Student: What is the target, and where does the binder sit?

Tutor: It is a PqqD family protein from an unclassified Sphingomonas, possibly just one domain. The binder, a nanobody, covers a site made of strands, a loop and a neighboring helical face.

Student: Here are the sequences, each numbered sequentially, with no antibody scheme.

Target: MTQTIAAETLLSASPDAIMSDVDGEIMLICVTSGRYYGLDAVGSEIWRRLQEPIRFADLAQALKSHFRGDGSIIEREASDFVSKLADRGLVTSA

Starting nanobody: QVQLQESGGGLVMTGGSLRLSCAVSGRTSTVKTMAWFRQAPGKEREFVSGMNLRDGSTYSADSVKDRFTISRDKTKNTVYLQMNSLKPEDTAVYYCAASKLYGYNYADDASEYDYWGQGTQVTVSS

Computed backbone of the complex, before any changes:
């Protein structure tokens, strides 16, 4: 199920997520679960922008400026991706 | 948005074979890991077999690893489950599942999968 993140929601990488950058693609380790995840180039770009707190609206706008394509699709996919990271404890709302 | 559609289920005798297909549509490039799960009536959904789509590596539950093989056809965006030497205990609804992340040490955890198909019934009679 895809959830929509409200524009004003403040997002950041969880302190429980440890990052490693392998040739521009990010690997994440969640220290509480011991699980590790690989991100593709798009997911890695989103993750880099979450290292400091950022409102979802500002994240979405930055991604629309960074990637070519339909802005509404970019925003929807970003919301879905961030929600999946949050479900796994990798992103927090603060 | 990713849609998964299973096919290939049906009735088969003990010792028989079936091949299940999972067609992936929508934003298929966002799919990084795929797996098959199954659920028998009154039981919890259990992991069957999975594949990391970056390198093609696979993992299967011990109960099926000698009999079931997961594979893919990149040109058709389709993942398969070849089931051989079927037993009555393999009777279940089989589900295809997908994750947007490359997963490495949790393939058997249903909670790590973001998209699910509708399921296809496999019935193995004695």
């Amino acid at each position: 199920m895809t959830q929509t993140i409200a524009a004003e929601t403040l997002l950041s990488a969880s302190p429980d997520a440890i990052m490693s950058d392998v040739d521009g693609e990010i690997m994440l380790i969640c220290v509480t679960s011991g699980r590790y995840y690989g991100l593709d180039a798009v997911g890695s770009e989103i993750w880099r922008r979450l290292q400091e707190p950022i409102r979802f609206a500002d994240l979405a706008q930055a991604l629309k400026s960074h990637f070519r394509g339909d802005g509404s699709i970019i925003e929807r996919e970003a919301s879905d991706f961030v929600s999946k990271l949050a479900d796994r404890g990798l992103v927090t709302s603060a | 948005q990713v849609q998964l559609q299973e096919s290939g289920g049906g009735l088969v005798m003990t010792g028989g074979s079936l091949r299940l297909s999972c067609a992936v549509s929508g934003r298929t490039s966002t799919v990084k890991t795929m797996a098959w799960f199954r659920q028998a009536p009154g039981k919890e959904r259990e992991f069957v077999s999975g594949m990391n789509l970056r390198d093609g590596s696979t993992y299967s539950a011990d109960s099926v690893k000698d009999r079931f093989t997961i594979s893919r056809d990149k040109t058709k965006n389709t993942v398969y489950l070849q089931m051989n030497s079927l037993k009555p205990e393999d009777t279940a609804v089989y589900y295809c599942a997908a994750s947007k992340l490359y997963g490495y040490n949790y393939a058997d955890d249903a909670s790590e999968y973001d998209y699910w198909g509708q399921g296809t019934q496999v019935t193995v009679s004695s």

Tutor: Every structure and outcome here is a model's prediction, and no binding has been measured. The nanobody mainly uses CDR3, which lies along the target's strand from Gly34 to Gly38 and reaches the helix around Phe81.

Student: The first trial is Ser111Asp, in CDR3. What happens?

Tutor: It ranks lower than the start. The serine only grazes the target's Arg35, and the aspartate variant has no reliable pose. A nearby arginine might seem to invite an acid, but the binder's Asp109 and Glu112 already pair with it, so more charge may crowd them.

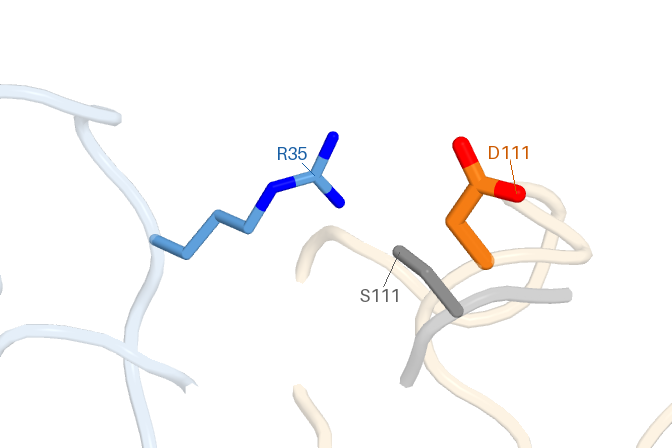
Ser111Asp near the target's Arg35, with the old side chain gray, the new one orange and target residues blue. Each close-up shows one of several predicted models, with close polar atoms joined by dashes; the text follows the consensus of the predictions, so the two can differ.

Student: What about Leu101Glu with Tyr102Gly?

Tutor: That ranks far worse. Leu101 nestles among the target's Tyr37, Phe81, Leu85 and Arg88, while Tyr102 lies against Gly38 and forms a backbone hydrogen bond with it. The variant cannot be placed confidently. Burying a charge and loosening the backbone could both hurt, but this trial cannot separate them.

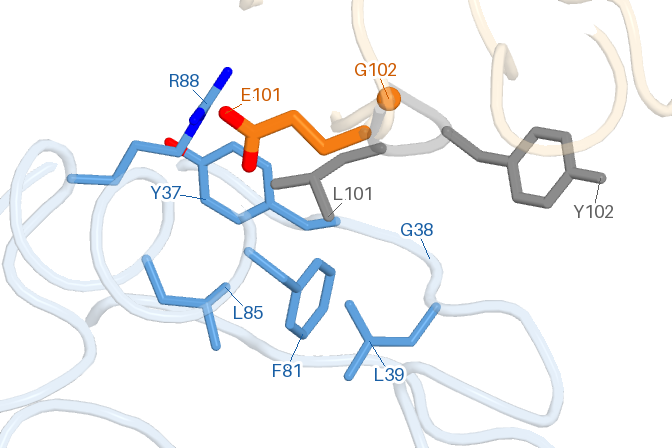
Leu101Glu and Tyr102Gly laid onto the earlier design's pose, with the target's Tyr37, Gly38, Phe81, Leu85 and Arg88.

Student: And Tyr106Gly?

Tutor: The modelled interaction gets stronger, making this the current lead. The tyrosine rests against the target's Arg35 and Tyr37, whereas glycine just brushes Arg35. However, the binder's Tyr104 gains a backbone hydrogen bond with the target's Tyr36, so shedding the ring may let the loop settle along the strand.

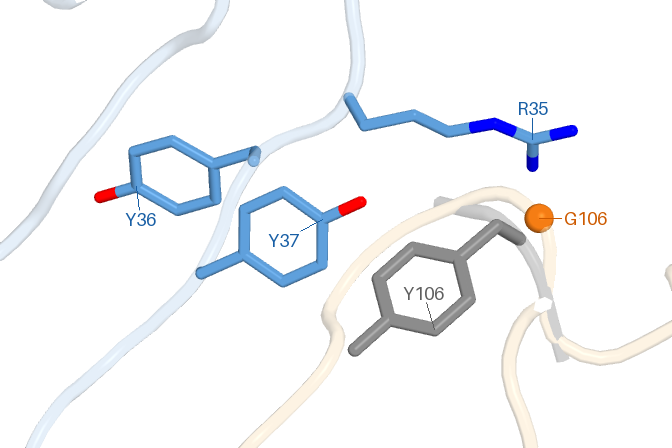
Tyr106Gly with the target's Arg35, Tyr36 and Tyr37.

Student: Keeping that glycine, how does Tyr104Glu do?

Tutor: It is predicted to bind much more weakly. Tyr104 covers the target's Met27, Tyr36 and Tyr37, and with glutamate no dependable pose emerges. That largely nonpolar surface probably suits a broad ring better than a charge.

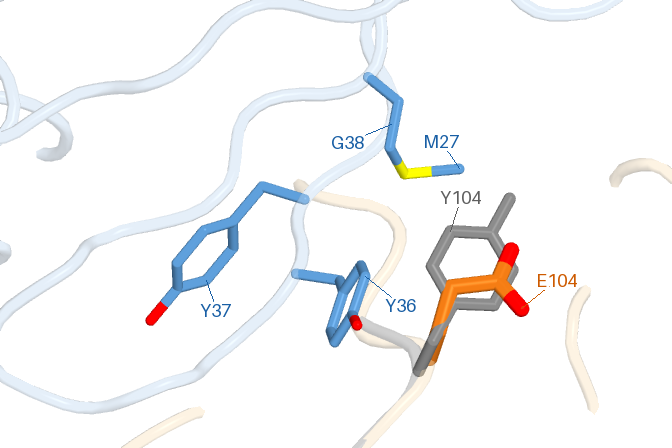
Tyr104Glu with the target's Met27, Tyr36, Tyr37 and Gly38.

Student: What does Asn105Met do?

Tutor: It ranks far lower. Asn105 hydrogen-bonds to the backbone of the target's Gly34 and Tyr36 and leans on Arg35. Methionine lacks the amide for those bonds, which may be why its placement is uncertain.

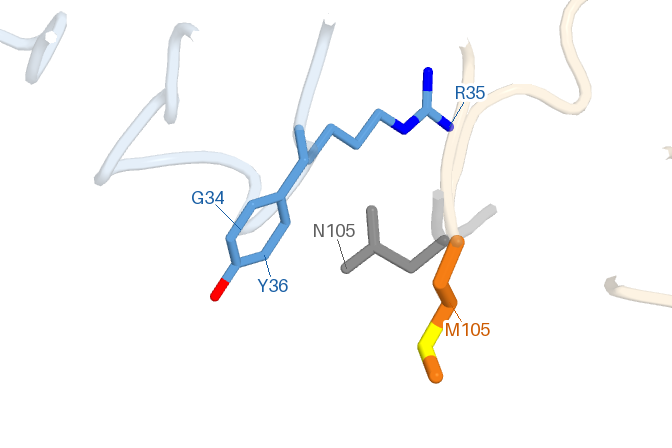
Asn105Met with the target's Gly34, Arg35 and Tyr36.

Student: And Lys100Asn, also in CDR3?

Tutor: The ranking hardly moves, so the current lead stays. Lysine forms salt bridges with Glu77 and Asp80 on the target's helix, while asparagine only skims Lys84. The binder's Tyr102 and Tyr104 gain packing, but its Ser99 loses a hydrogen bond to the target's Arg88. Either the bridges are worth little or other shifts offset their loss.

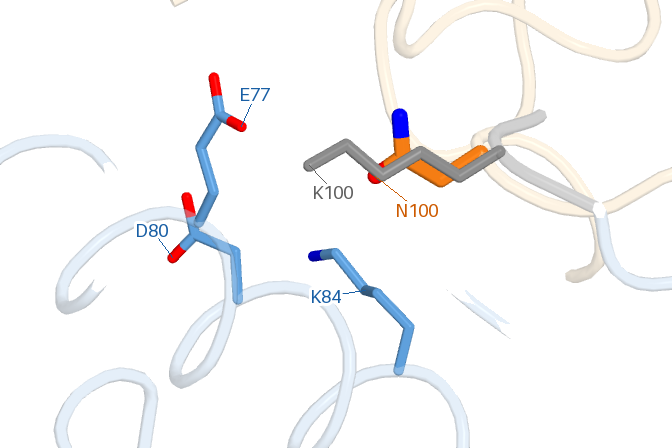
Lys100Asn with the target's Glu77, Asp80 and Lys84.

Student: How about Leu101Thr alone?

Tutor: By the model, it is far less likely to bind, and the pose becomes unreliable. Threonine is shorter and more polar, so it presumably cannot fill the pocket lined by the target's Tyr37, Phe81, Leu85 and Arg88. Changing this leucine is costly even with Tyr102 intact.

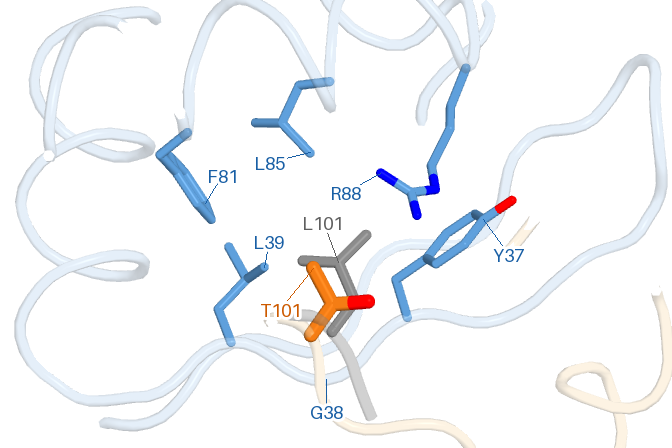
Leu101Thr with the target's Tyr37, Phe81, Leu85 and Arg88.

Student: What if the charge is reversed with Lys100Glu?

Tutor: That ranks higher and becomes the current lead. Glutamate gives up the bridges to the target's Glu77 and Asp80 to pack and pair with Lys84. The binder's Tyr102 also gains contact with Leu39 and Asp40, and its Tyr115 trades a hydrogen bond to Asp80 for contact with Lys84. The helix offers both charges, and engaging Lys84 may seat the loop better.

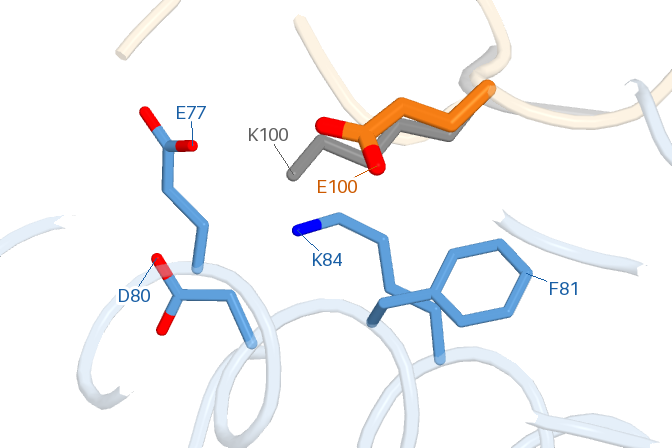
Lys100Glu with the target's Glu77, Asp80, Phe81 and Lys84.

Student: With Glu100 in place, what comes of Tyr104Ser?

Tutor: The modelled interaction gets much weaker. Tyrosine spans the target's Met27 and Tyr36 through Gly38, but serine scarcely reaches Tyr36. The binder's Arg54, Ser99 and Tyr102 lose contacts too. Since glutamate also fares badly here, the missing ring is the likely common cause.

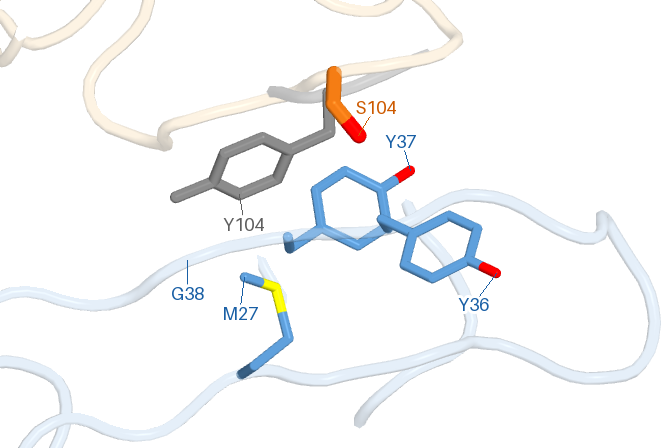
Tyr104Ser with the target's Met27, Tyr36, Tyr37 and Gly38.

Student: And Asp109Asn?

Tutor: It ranks far worse. Aspartate forms a salt bridge with the target's Arg35, which asparagine hardly contacts. Their shapes are so similar that the charge seems to be what matters.

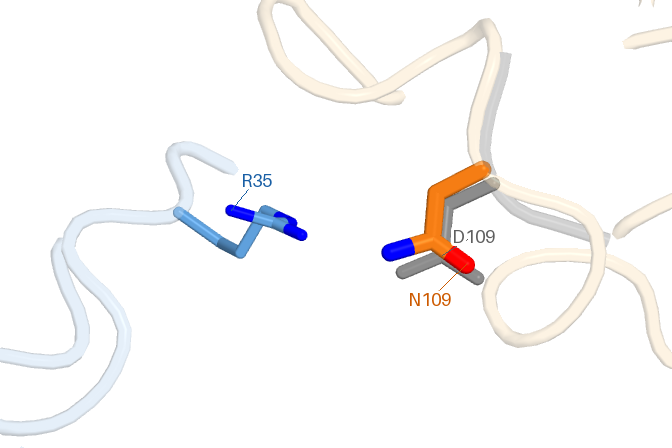
Asp109Asn with the target's Arg35.

Student: What happens with Gly103Leu?

Tutor: The model predicts much tighter binding, and this is now the current lead. Glycine makes only glancing contact with the target's Tyr36, while leucine lies against Tyr37, plausibly extending the hydrophobic contact made by the binder's Leu101. Asp109 also gains packing with the target's Arg35, though Ser99 loses its hydrogen bond to Arg88.

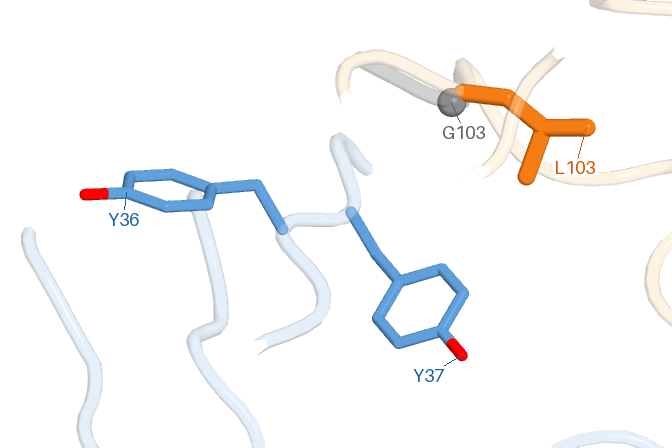
Gly103Leu with the target's Tyr36 and Tyr37.

Student: How does Tyr115Asp fare on that background?

Tutor: It ranks about level and is not kept. The tyrosine, at the end of CDR3, rests on the target's Lys84, while aspartate finds no lasting partner. That contact appears dispensable.

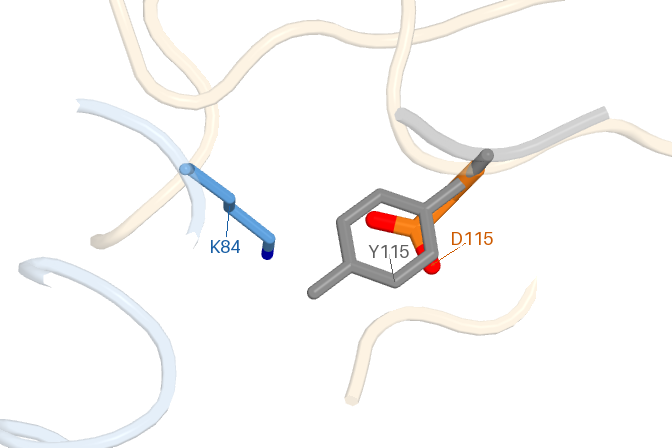
Tyr115Asp with the target's Lys84.

Student: And Thr30Ile in CDR1, together with Ala107Leu in CDR3?

Tutor: The pair ranks better, so both join the current lead. Neither position holds a contact with the target, before or after. The binder's Tyr104 regains its backbone bond with the target's Tyr36, while Asp109 loses packing against Arg35. Loop shape may be involved, but the contacts don't settle why, and neither mutation can be credited alone.

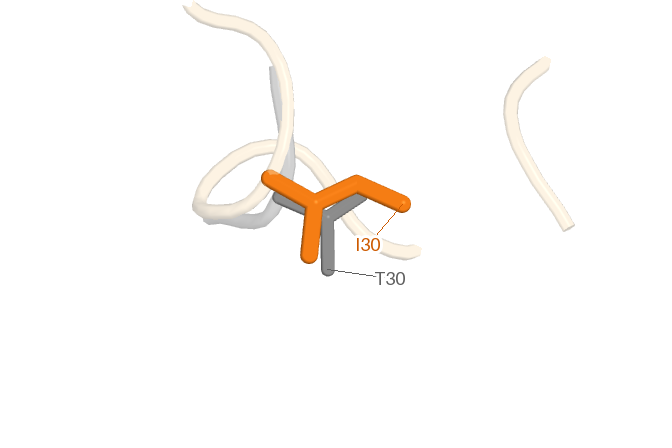
Thr30Ile, with no target residue close enough to be drawn.

Student: What about Asn105Asp?

Tutor: It is predicted to bind more weakly. Aspartate still touches the target's Arg35 and Tyr36 and bonds to Tyr36's backbone, but the bond to Gly34 disappears, as does the binder's backbone bond from Tyr104. Like methionine, aspartate lacks the amide NH2, which probably donates the bond to Gly34.

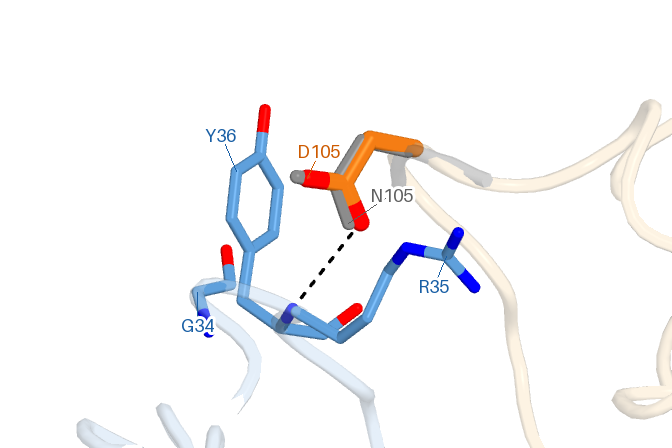
Asn105Asp with the target's Gly34, Arg35 and Tyr36.

Student: And Lys32Ile in CDR1, with Asp109Phe?

Tutor: Together they rank far lower. Isoleucine loses lysine's salt bridge to the target's Asp40, and phenylalanine lies against Arg35 without pairing with its charge. The binder's Tyr102 also slips off the target's Leu39. Given Asp109Asn, losing the acid could be enough, so Lys32's own contribution is unresolved.

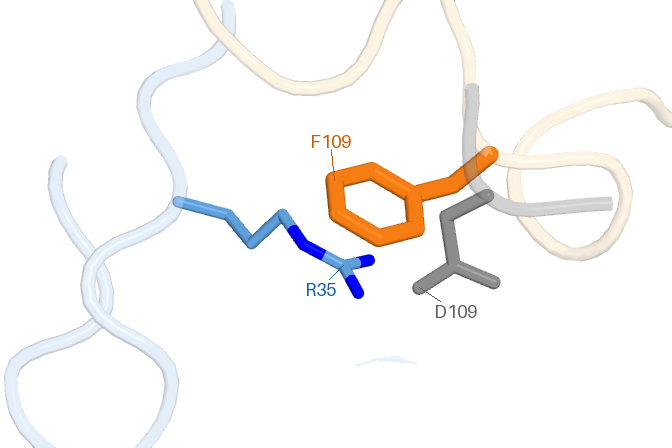
Asp109Phe with the target's Arg35.

Student: What does Glu100Gln with Ala110Glu give?

Tutor: There is no appreciable change, and the current lead stands. Glutamine swaps the salt bridge with the target's Lys84 for a hydrogen bond to Asp80, which the binder's Tyr115 now bonds to as well. Position 110 stays clear of the target either way. Unless Glu110 compensates indirectly, the Lys84 bridge looks replaceable.

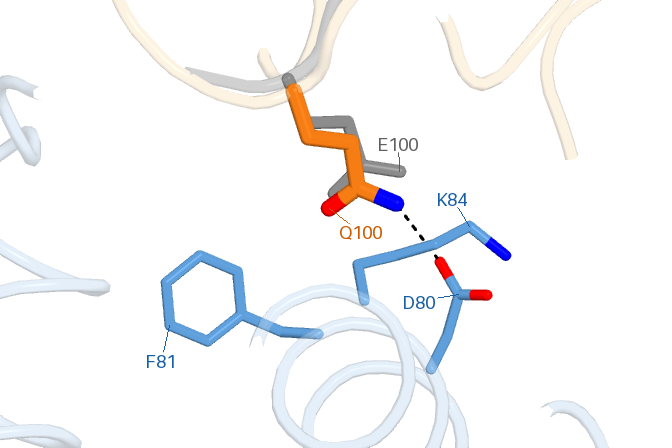
Glu100Gln with the target's Asp80, Phe81 and Lys84.

Student: Which design ranks best overall?

Tutor: The one carrying Thr30Ile, Lys100Glu, Gly103Leu, Tyr106Gly and Ala107Leu. It ranks far above the start, with a confidently predicted interface.

Its sequence: QVQLQESGGGLVMTGGSLRLSCAVSGRTSIVKTMAWFRQAPGKEREFVSGMNLRDGSTYSADSVKDRFTISRDKTKNTVYLQMNSLKPEDTAVYYCAASELYLYNGLDDASEYDYWGQGTQVTVSS

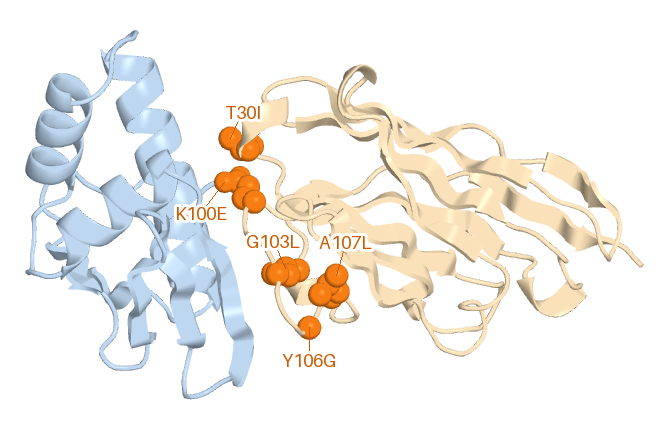
The final complex, with the target pale blue, the binder pale orange and side chains that differ from the start as orange spheres.

Student: So what does this target want from a binder?

Tutor: The predictions favor a CDR3 that follows the target's strand through backbone hydrogen bonds and covers the nonpolar surface beside it. That means leucine at binder position 101 for the pocket by Phe81 and Leu85, leucine at 103 against Tyr37, and tyrosine at 104 over Met27 and Tyr36. They also favor asparagine at 105 for the target's backbone, an acid at 109 for Arg35, and glycine over tyrosine at 106.

Position 100 is more tolerant, with glutamate preferred to lysine and glutamine apparently acceptable. The binder's Glu112 and Asp114 pair with the target's Arg88, and Lys32 with Asp40, but none is tested alone. The changes to avoid, by the model, are small or charged replacements at 101 and 104, losing the amide at 105 or the charge at 109, and adding an acid at 111.